Engineer: A tryptophan on a helix stands out in this site on our target, a cytochrome c oxidase subunit from Clupeocephala.

The target sequence is: MAEDIKTKLENYRTAPFDARFPNQNQTRNCWSNYLDYHRCQKALEAKGEDTLPCQWYKRVYTSLCPISWVQKWDDQRAEGTFPGKI

The binder, a nanobody, starts as: QVQLVESGGGLVQPGGSLRLSCAASGFTFSDYLMTWVRQAPGKGPEWIATILIDGFTLYADSTKGRFTISRDNAKNTLYLQMTSLKPEDTALYYCAREDFDPEEEEDFEYRGPGTQVTVSS

Structure prediction before any mutation:
């Protein structure tokens, strides 16, 4: 059913960021800080350095991200299925 | 299924006050940040306020100091207290839950049908 693919895309709401809602990108802010926390952890651990500075990113994403998203992403990282690049 | 239903709108005189409510169901309300948006006739949607999971609040400049966002997680309800209302506040007000697709890196939202606020003499 070829028309179902177009309908799925429209219903999925794949439209680009709407400039009329400039402050509605808190979910991107959530995502960016989640990634940056884990990237920071990985980089500093590889250097043998104190990872305390990374904790700022964690404080930010904890206030922005739905709790269930963080749990899902933590599980995905542990399983090797996380979609983000760390 | 995510559902958001707004109420509390109506006709009010300039300088008046209204309290809007948004009843949420179909998801764990306390896990999400929540947002109020308004849309005036012939205009695009305008962000009003957001309340974060930890209770921190963010406001648009146009309504800062006059509107207060709050939530009651036990009642799965989001609120917008509006004071010092002006004719330019006339709009359809709706609540929204932002969502994000990490594979597409795209935002999207669930919203309610809205509640009409009309500020007129």
């Amino acid at each position: 059913m070829a028309e179902d693919i177009k309908t799925k895309l429209e219903n999925y709401r794949t439209a680009p960021f709407d400039a009329r809602f400039p402050n509605q990108n808190q979910t991107r802010n959530c995502w960016s800080n989640y990634l940056d926390y884990h990237r920071c952890q990985k980089a500093l651990e590889a250097k043998g350095e104190d990872t305390l500075p990374c904790q700022w990113y964690k404080r930010v994403y904890t206030s922005l991200c739905p709790i269930s998203w963080v749990q899902k992403w933590d599980d995905q990282r542990a399983e090797g299925t996380f979609p983000g690049k760390i | 299924q995510v559902q958001l239903v707004e109420s509390g709108g109506g006709l009010v005189q300039p300088g008046g006050s209204l309290r809007l409510s948004c009843a949420a169901s179909g998801f764990t309300f306390s896990d999400y940040l929540m947002t109020w948006v308004r849309q005036a006739p012939g205009k695009g949607p305008e962000w009003i306020a957001t309340i974060l999971i930890d209770g921190f609040t963010l406001y648009a400049d146009s309504t800062k100091g006059r509107f207060t966002i709050s939530r009651d997680n036990a009642k799965n309800t989001l609120y917008l207290q509006m004071t010092s209302l002006k004719p330019e506040d006339t709009a359809l007000y709706y609540c929204a839950r932002e969502d994000f697709d990490p594979e597409e890196e795209e935002d999207f939202e669930y919203r309610g049908p809205g509640t009409q606020v009309t500020v007129s003499s």

Analyst: Every structure here, like every gain, loss or lack of change, is a computational estimate rather than a measurement. Numbering runs sequentially along each chain, not by an antibody scheme. Each variant is compared with the baseline, the best design so far.

Engineer: What does D31→V do in the binder's CDR1?

Analyst: It is predicted to weaken binding. Valine replaces a carboxylate with a branched hydrocarbon, but neither the starting design nor this variant is placed reliably on the target, so contacts cannot explain the loss.

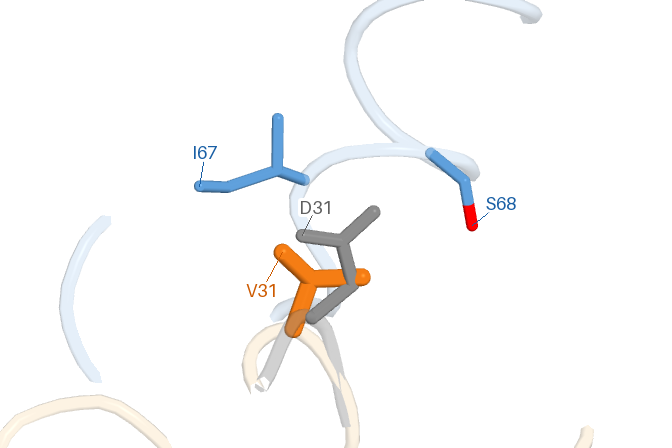
Binder D31→V near target I67 and S68, old binder overlaid on the new pose, with the old side chain gray, the new one orange and target residues blue. Throughout, dashed lines are the polar contacts of just the one model drawn; some don't hold up in repeat predictions, and the text doesn't count them.

Engineer: And D101→M, in CDR3?

Analyst: Predicted binding is reduced. An acid gives way to a flexible, nonpolar side chain, and the pose remains uncertain.

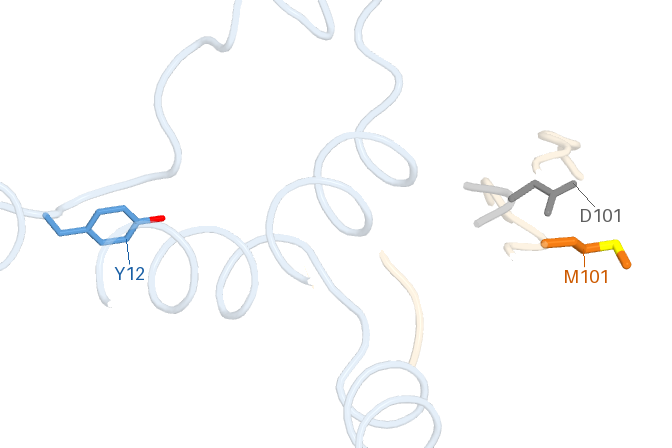
Binder D101→M with target Y12.

Engineer: How about L52→F + L58→V in CDR2?

Analyst: The pair is computed to be unfavorable. One leucine becomes a bulkier aromatic while the other shortens. Their effects cannot be separated, and there is no dependable pose to interpret.

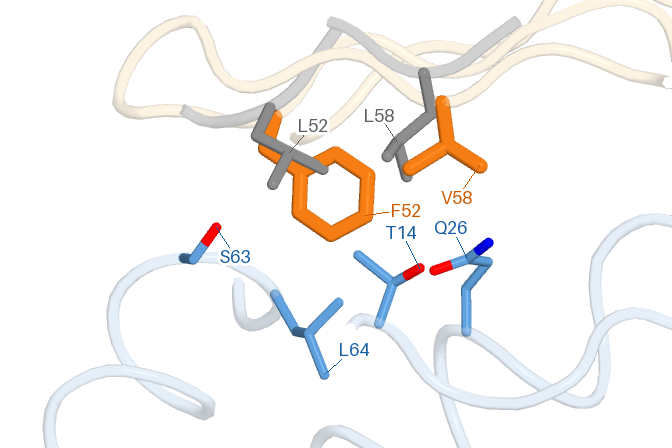
Binder L52→F + L58→V with target T14, Q26, S63 and L64.

Engineer: What comes of E98→L + D101→I in CDR3?

Analyst: Together they are expected to reduce affinity. Two acids become hydrophobic, which generally helps only if the new side chains can be buried. Where these sit against the target is unresolved.

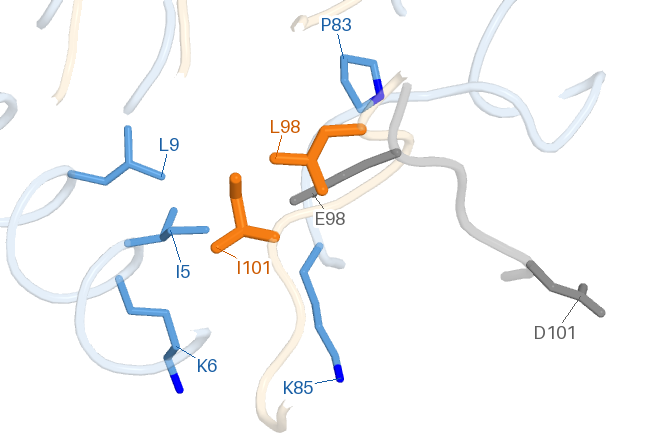
Overlay of binder E98→L + D101→I with target I5, K6, L9, P83 and K85.

Engineer: Further along that loop, E104→F + E106→G?

Analyst: This variant is predicted to weaken binding. It trades two negative charges for a ring and a more flexible backbone, without settling into a credible pose.

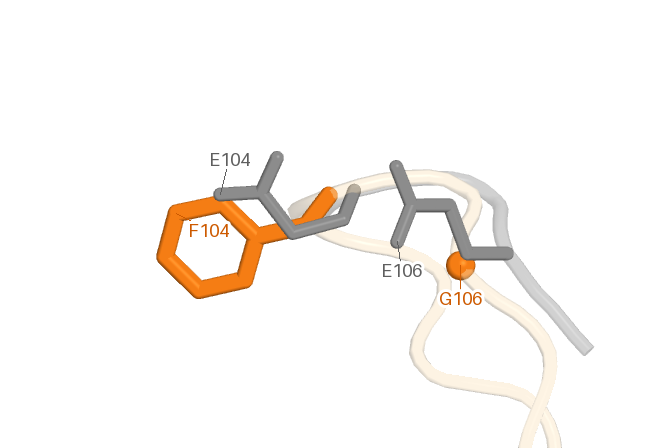
Overlay of binder E104→F + E106→G, with no target residue close enough to draw.

Engineer: What about E98→D?

Analyst: Predicted binding is reduced. Aspartate keeps the charge with a shorter reach, but the placement is too uncertain to say whether reach matters.

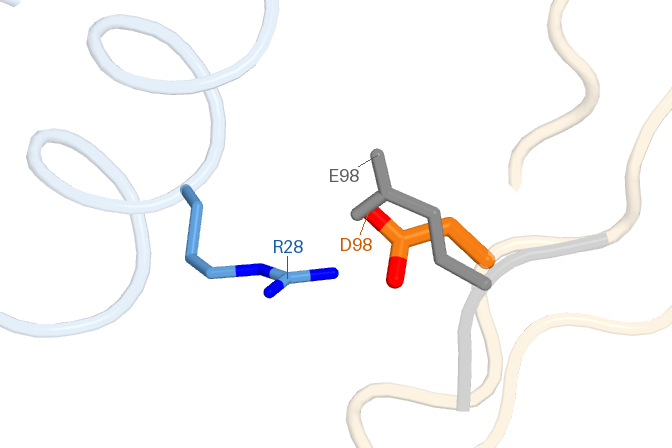
Overlay of binder E98→D with target R28.

Engineer: And E109→R, toward the end of CDR3?

Analyst: The charge reversal is computed to be unfavorable. With no trustworthy pose, I cannot attribute that to repulsion from any target residue.

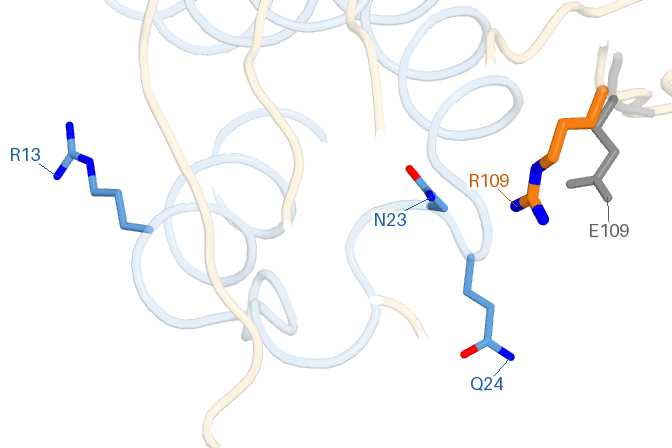
Binder E109→R with target R13, N23 and Q24.

Engineer: How does E105→G fare?

Analyst: It is expected to reduce affinity. Glycine removes the side chain and may loosen CDR3, though that is an inference from chemistry alone, since the binding mode is still undefined.

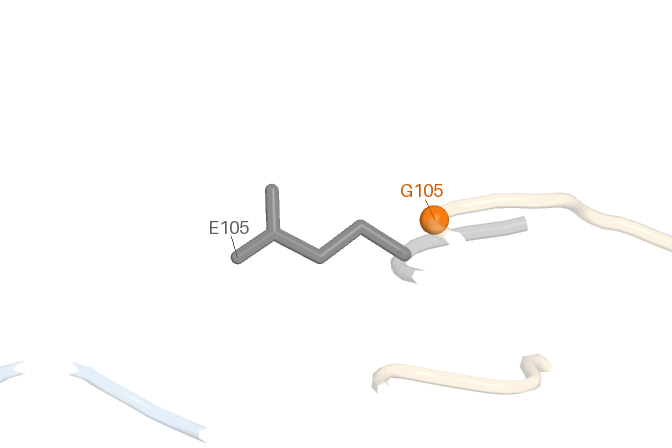
Overlay of binder E105→G, with no target residue in drawing range.

Engineer: What does D101→A give?

Analyst: Predicted binding drops. Alanine, methionine and, within a pair, isoleucine all fall short here. The loop may prefer aspartate to a nonpolar residue, but no reliable contacts support that idea.

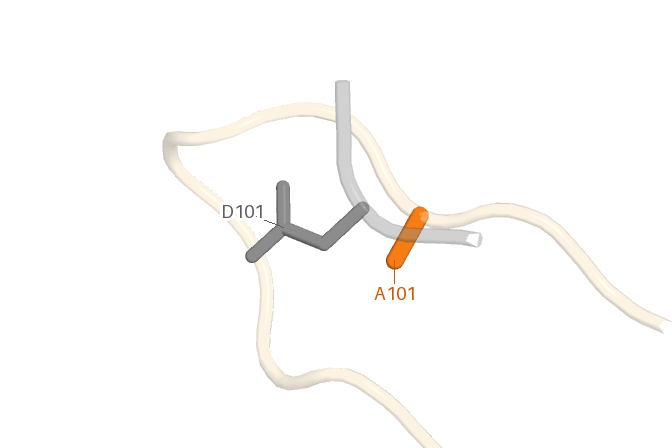
Overlay of binder D101→A, with no target residue near enough to show.

Engineer: And its neighbor, F100→L?

Analyst: That is predicted to weaken binding. Leucine stays hydrophobic but lacks the flat aromatic face. Neither pose is firm enough to show what is lost.

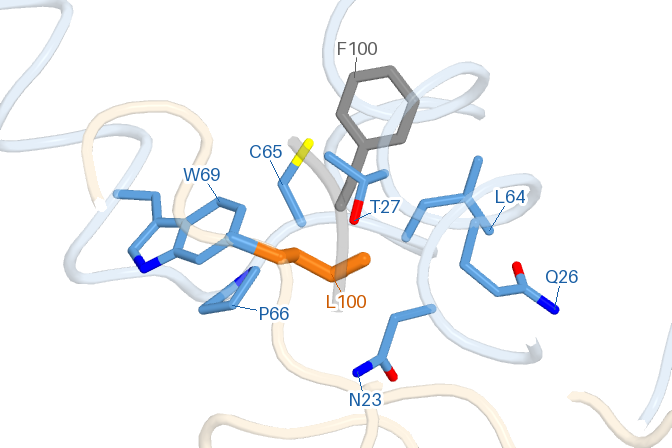
Binder F100→L with target residues including T27, L64, P66 and W69.

Engineer: What about P102→Q?

Analyst: It is computed to be unfavorable, so the starting design remains the baseline. Losing proline may free a usefully constrained CDR3 backbone, although the docking is again uncertain.

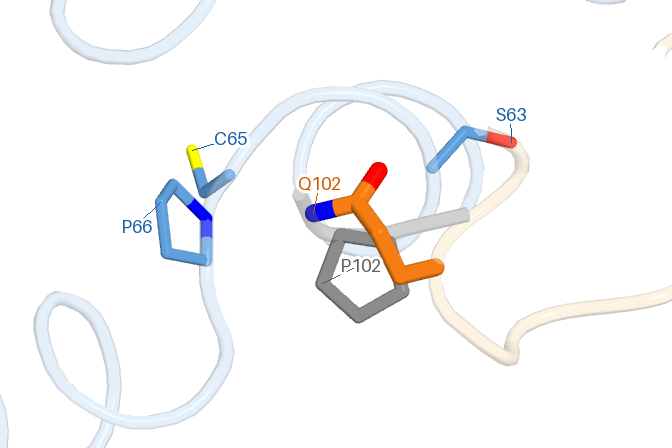
Overlay of binder P102→Q with target S63, C65 and P66.

Engineer: Back in CDR1, what does T35→K do?

Analyst: It is predicted to strengthen binding, and this variant becomes the baseline. The binder can now be placed on the target, yet K35 makes no consistent contact with it. The long, positive side chain might act indirectly, perhaps on the acidic CDR3, but the contacts do not explain the gain.

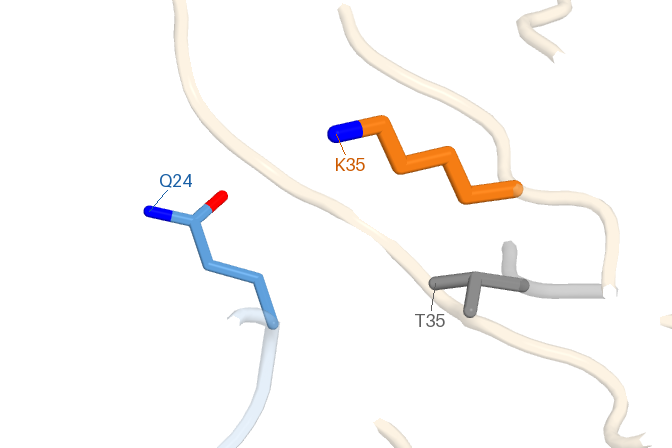
Binder T35→K with target Q24.

Engineer: On that background, how does E104→K fare?

Analyst: Predicted binding is essentially unchanged, so E104 stays. Neither glutamate nor lysine keeps a contact with the target, which may be why this CDR3 position tolerates either charge.

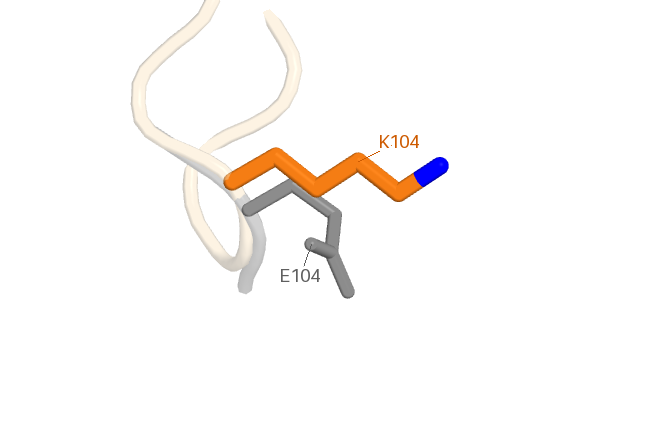
Binder E104→K, with no target residue close enough to draw.

Engineer: And F56→G in CDR2?

Analyst: It is expected to enhance affinity and is carried forward. The phenylalanine rests against target T14, whereas glycine only grazes it. Binder D54 now packs against T14, while binder I53 meets target L64 and forms a hydrogen bond with target S63, backbone to backbone. Removing the ring plausibly lets the rest of CDR2 settle closer, so a side chain can touch the target and still be in the way.

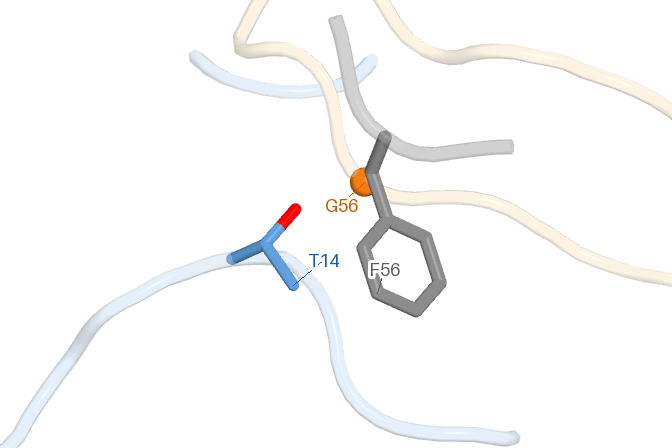
Binder F56→G with target T14.

Engineer: What happens with L33→Q + D107→V, in CDR1 and CDR3?

Analyst: Predicted binding is improved, and both join the baseline. Binder Q33 lies against target Q26, as the leucine does. At binder position 107, a salt bridge to target R28 gives way to valine packing against T27 and R28.

Elsewhere, binder L52 gains contact with target Q26, binder F100 with target T27, and binder E105 hydrogen-bonds to target W31. Binder E98 loses its hydrogen bonds to the target backbone at Q26 and T27, and binder D99 leaves target W69. The new packing may outweigh the lost polar interactions, but neither substitution can take the credit alone.

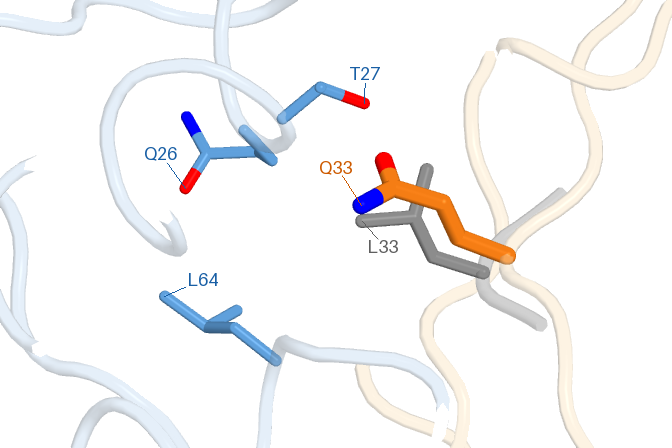
Binder L33→Q with target Q26, T27 and L64.

Engineer: How about E105→Y?

Analyst: It is computed to be favorable and is kept. Glutamate's hydrogen bond to target W31, that helical tryptophan, disappears, and tyrosine instead packs against both W31 and R28. The backbone hydrogen bond to R28 persists, and binder Q33 gains contact with target L64. A broad ring probably suits the flat indole and the long arginine side chain. Glycine offers no such surface, although its earlier loss comes on a different background.

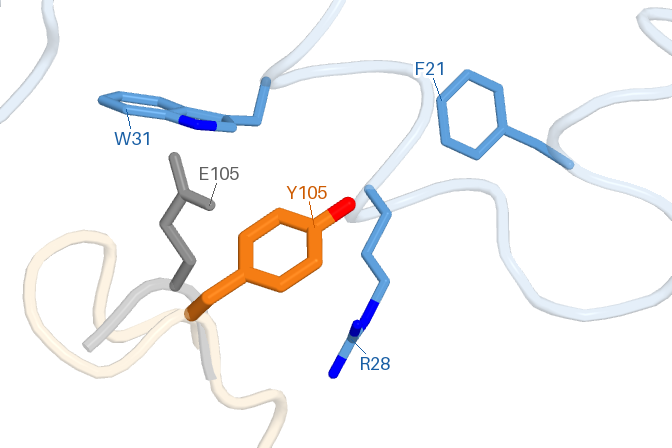
Binder E105→Y with target F21, R28 and W31.

Engineer: What does Q33→L + Y105→E do?

Analyst: Restoring those starting residues is predicted to weaken binding, so the baseline stands. In the baseline, binder Q33 touches target Q26 and L64 and hydrogen-bonds to the backbone of each. Leucine has no side-chain amide and keeps only the Q26 packing. Binder E105 recovers its hydrogen bond to target W31 but gives up the ring's packing, while binder P102 gains contact with target W73. The result fits the preference for tyrosine, but does not isolate glutamine's share.

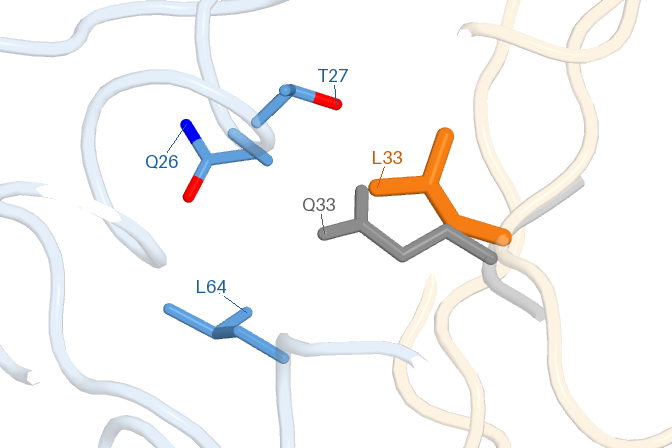
Binder Q33→L with target Q26, T27 and L64.

Engineer: And P102→W?

Analyst: Predicted binding is sharply reduced, and proline stays. Proline sits against target W31 and P83, whereas tryptophan lies against W69, K72 and W73. Binder Y105 picks up target P83, but binder F100 loses target W31, and binder Q33 loses both its hydrogen bond to the target Q26 backbone and its packing with L64. The bulk, or the loss of proline's rigidity, seems to disturb the interface beyond CDR3. Lost rigidity would also fit the earlier glutamine result.

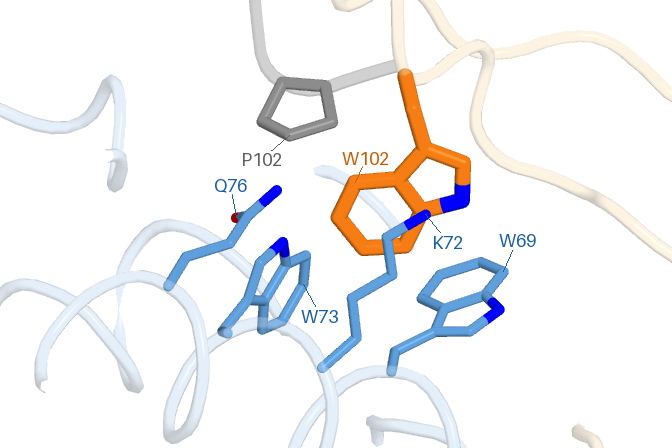
Overlay of binder P102→W with target W69, K72, W73 and Q76.

Engineer: Which design comes out best overall?

Analyst: The one carrying L33→Q + T35→K + F56→G + E105→Y + D107→V. Its predicted binding is greatly improved over the start, and its interface is modelled with confidence.

Its sequence is: QVQLVESGGGLVQPGGSLRLSCAASGFTFSDYQMKWVRQAPGKGPEWIATILIDGGTLYADSTKGRFTISRDNAKNTLYLQMTSLKPEDTALYYCAREDFDPEEYEVFEYRGPGTQVTVSS

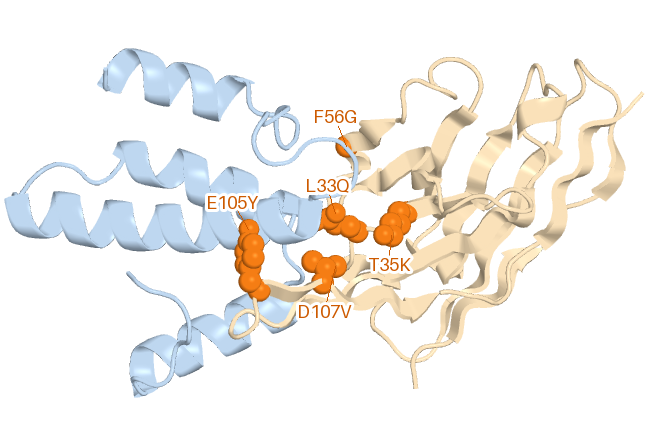
The whole final complex, with the target pale blue, the binder pale orange and side chains that differ from the start as orange spheres.

Engineer: So what does this target want from a binder?

Analyst: The predictions favor aromatic and compact nonpolar side chains in CDR3, gathered around target W31. Binder F100 lies against target T27, W31, W69 and W73, while binder Y105 covers target R28 and W31. A rigid proline at 102 fits against target W31 and P83, and a small hydrophobe at 107 against target T27 and R28.

Beside that patch, they favor hydrogen-bonding partners: the amide of binder Q33 for the target backbone at Q26 and L64, binder D54 for target T14 and S63, and binder E98 for target T27. Binder I53 pairs its backbone with that of target S63. Hydrophobic support comes from binder L52 and L58 on target Q26, binder Y32 on target P66 and W69, and framework W47 on target N23 and Q24.

The predictions also favor glycine at binder position 56 and lysine at 35, apparently for indirect reasons. They argue against bulky rings at 56 or 102 and, more tentatively because those poses are uncertain, against shrinking F100 or indiscriminately replacing the acids of CDR3.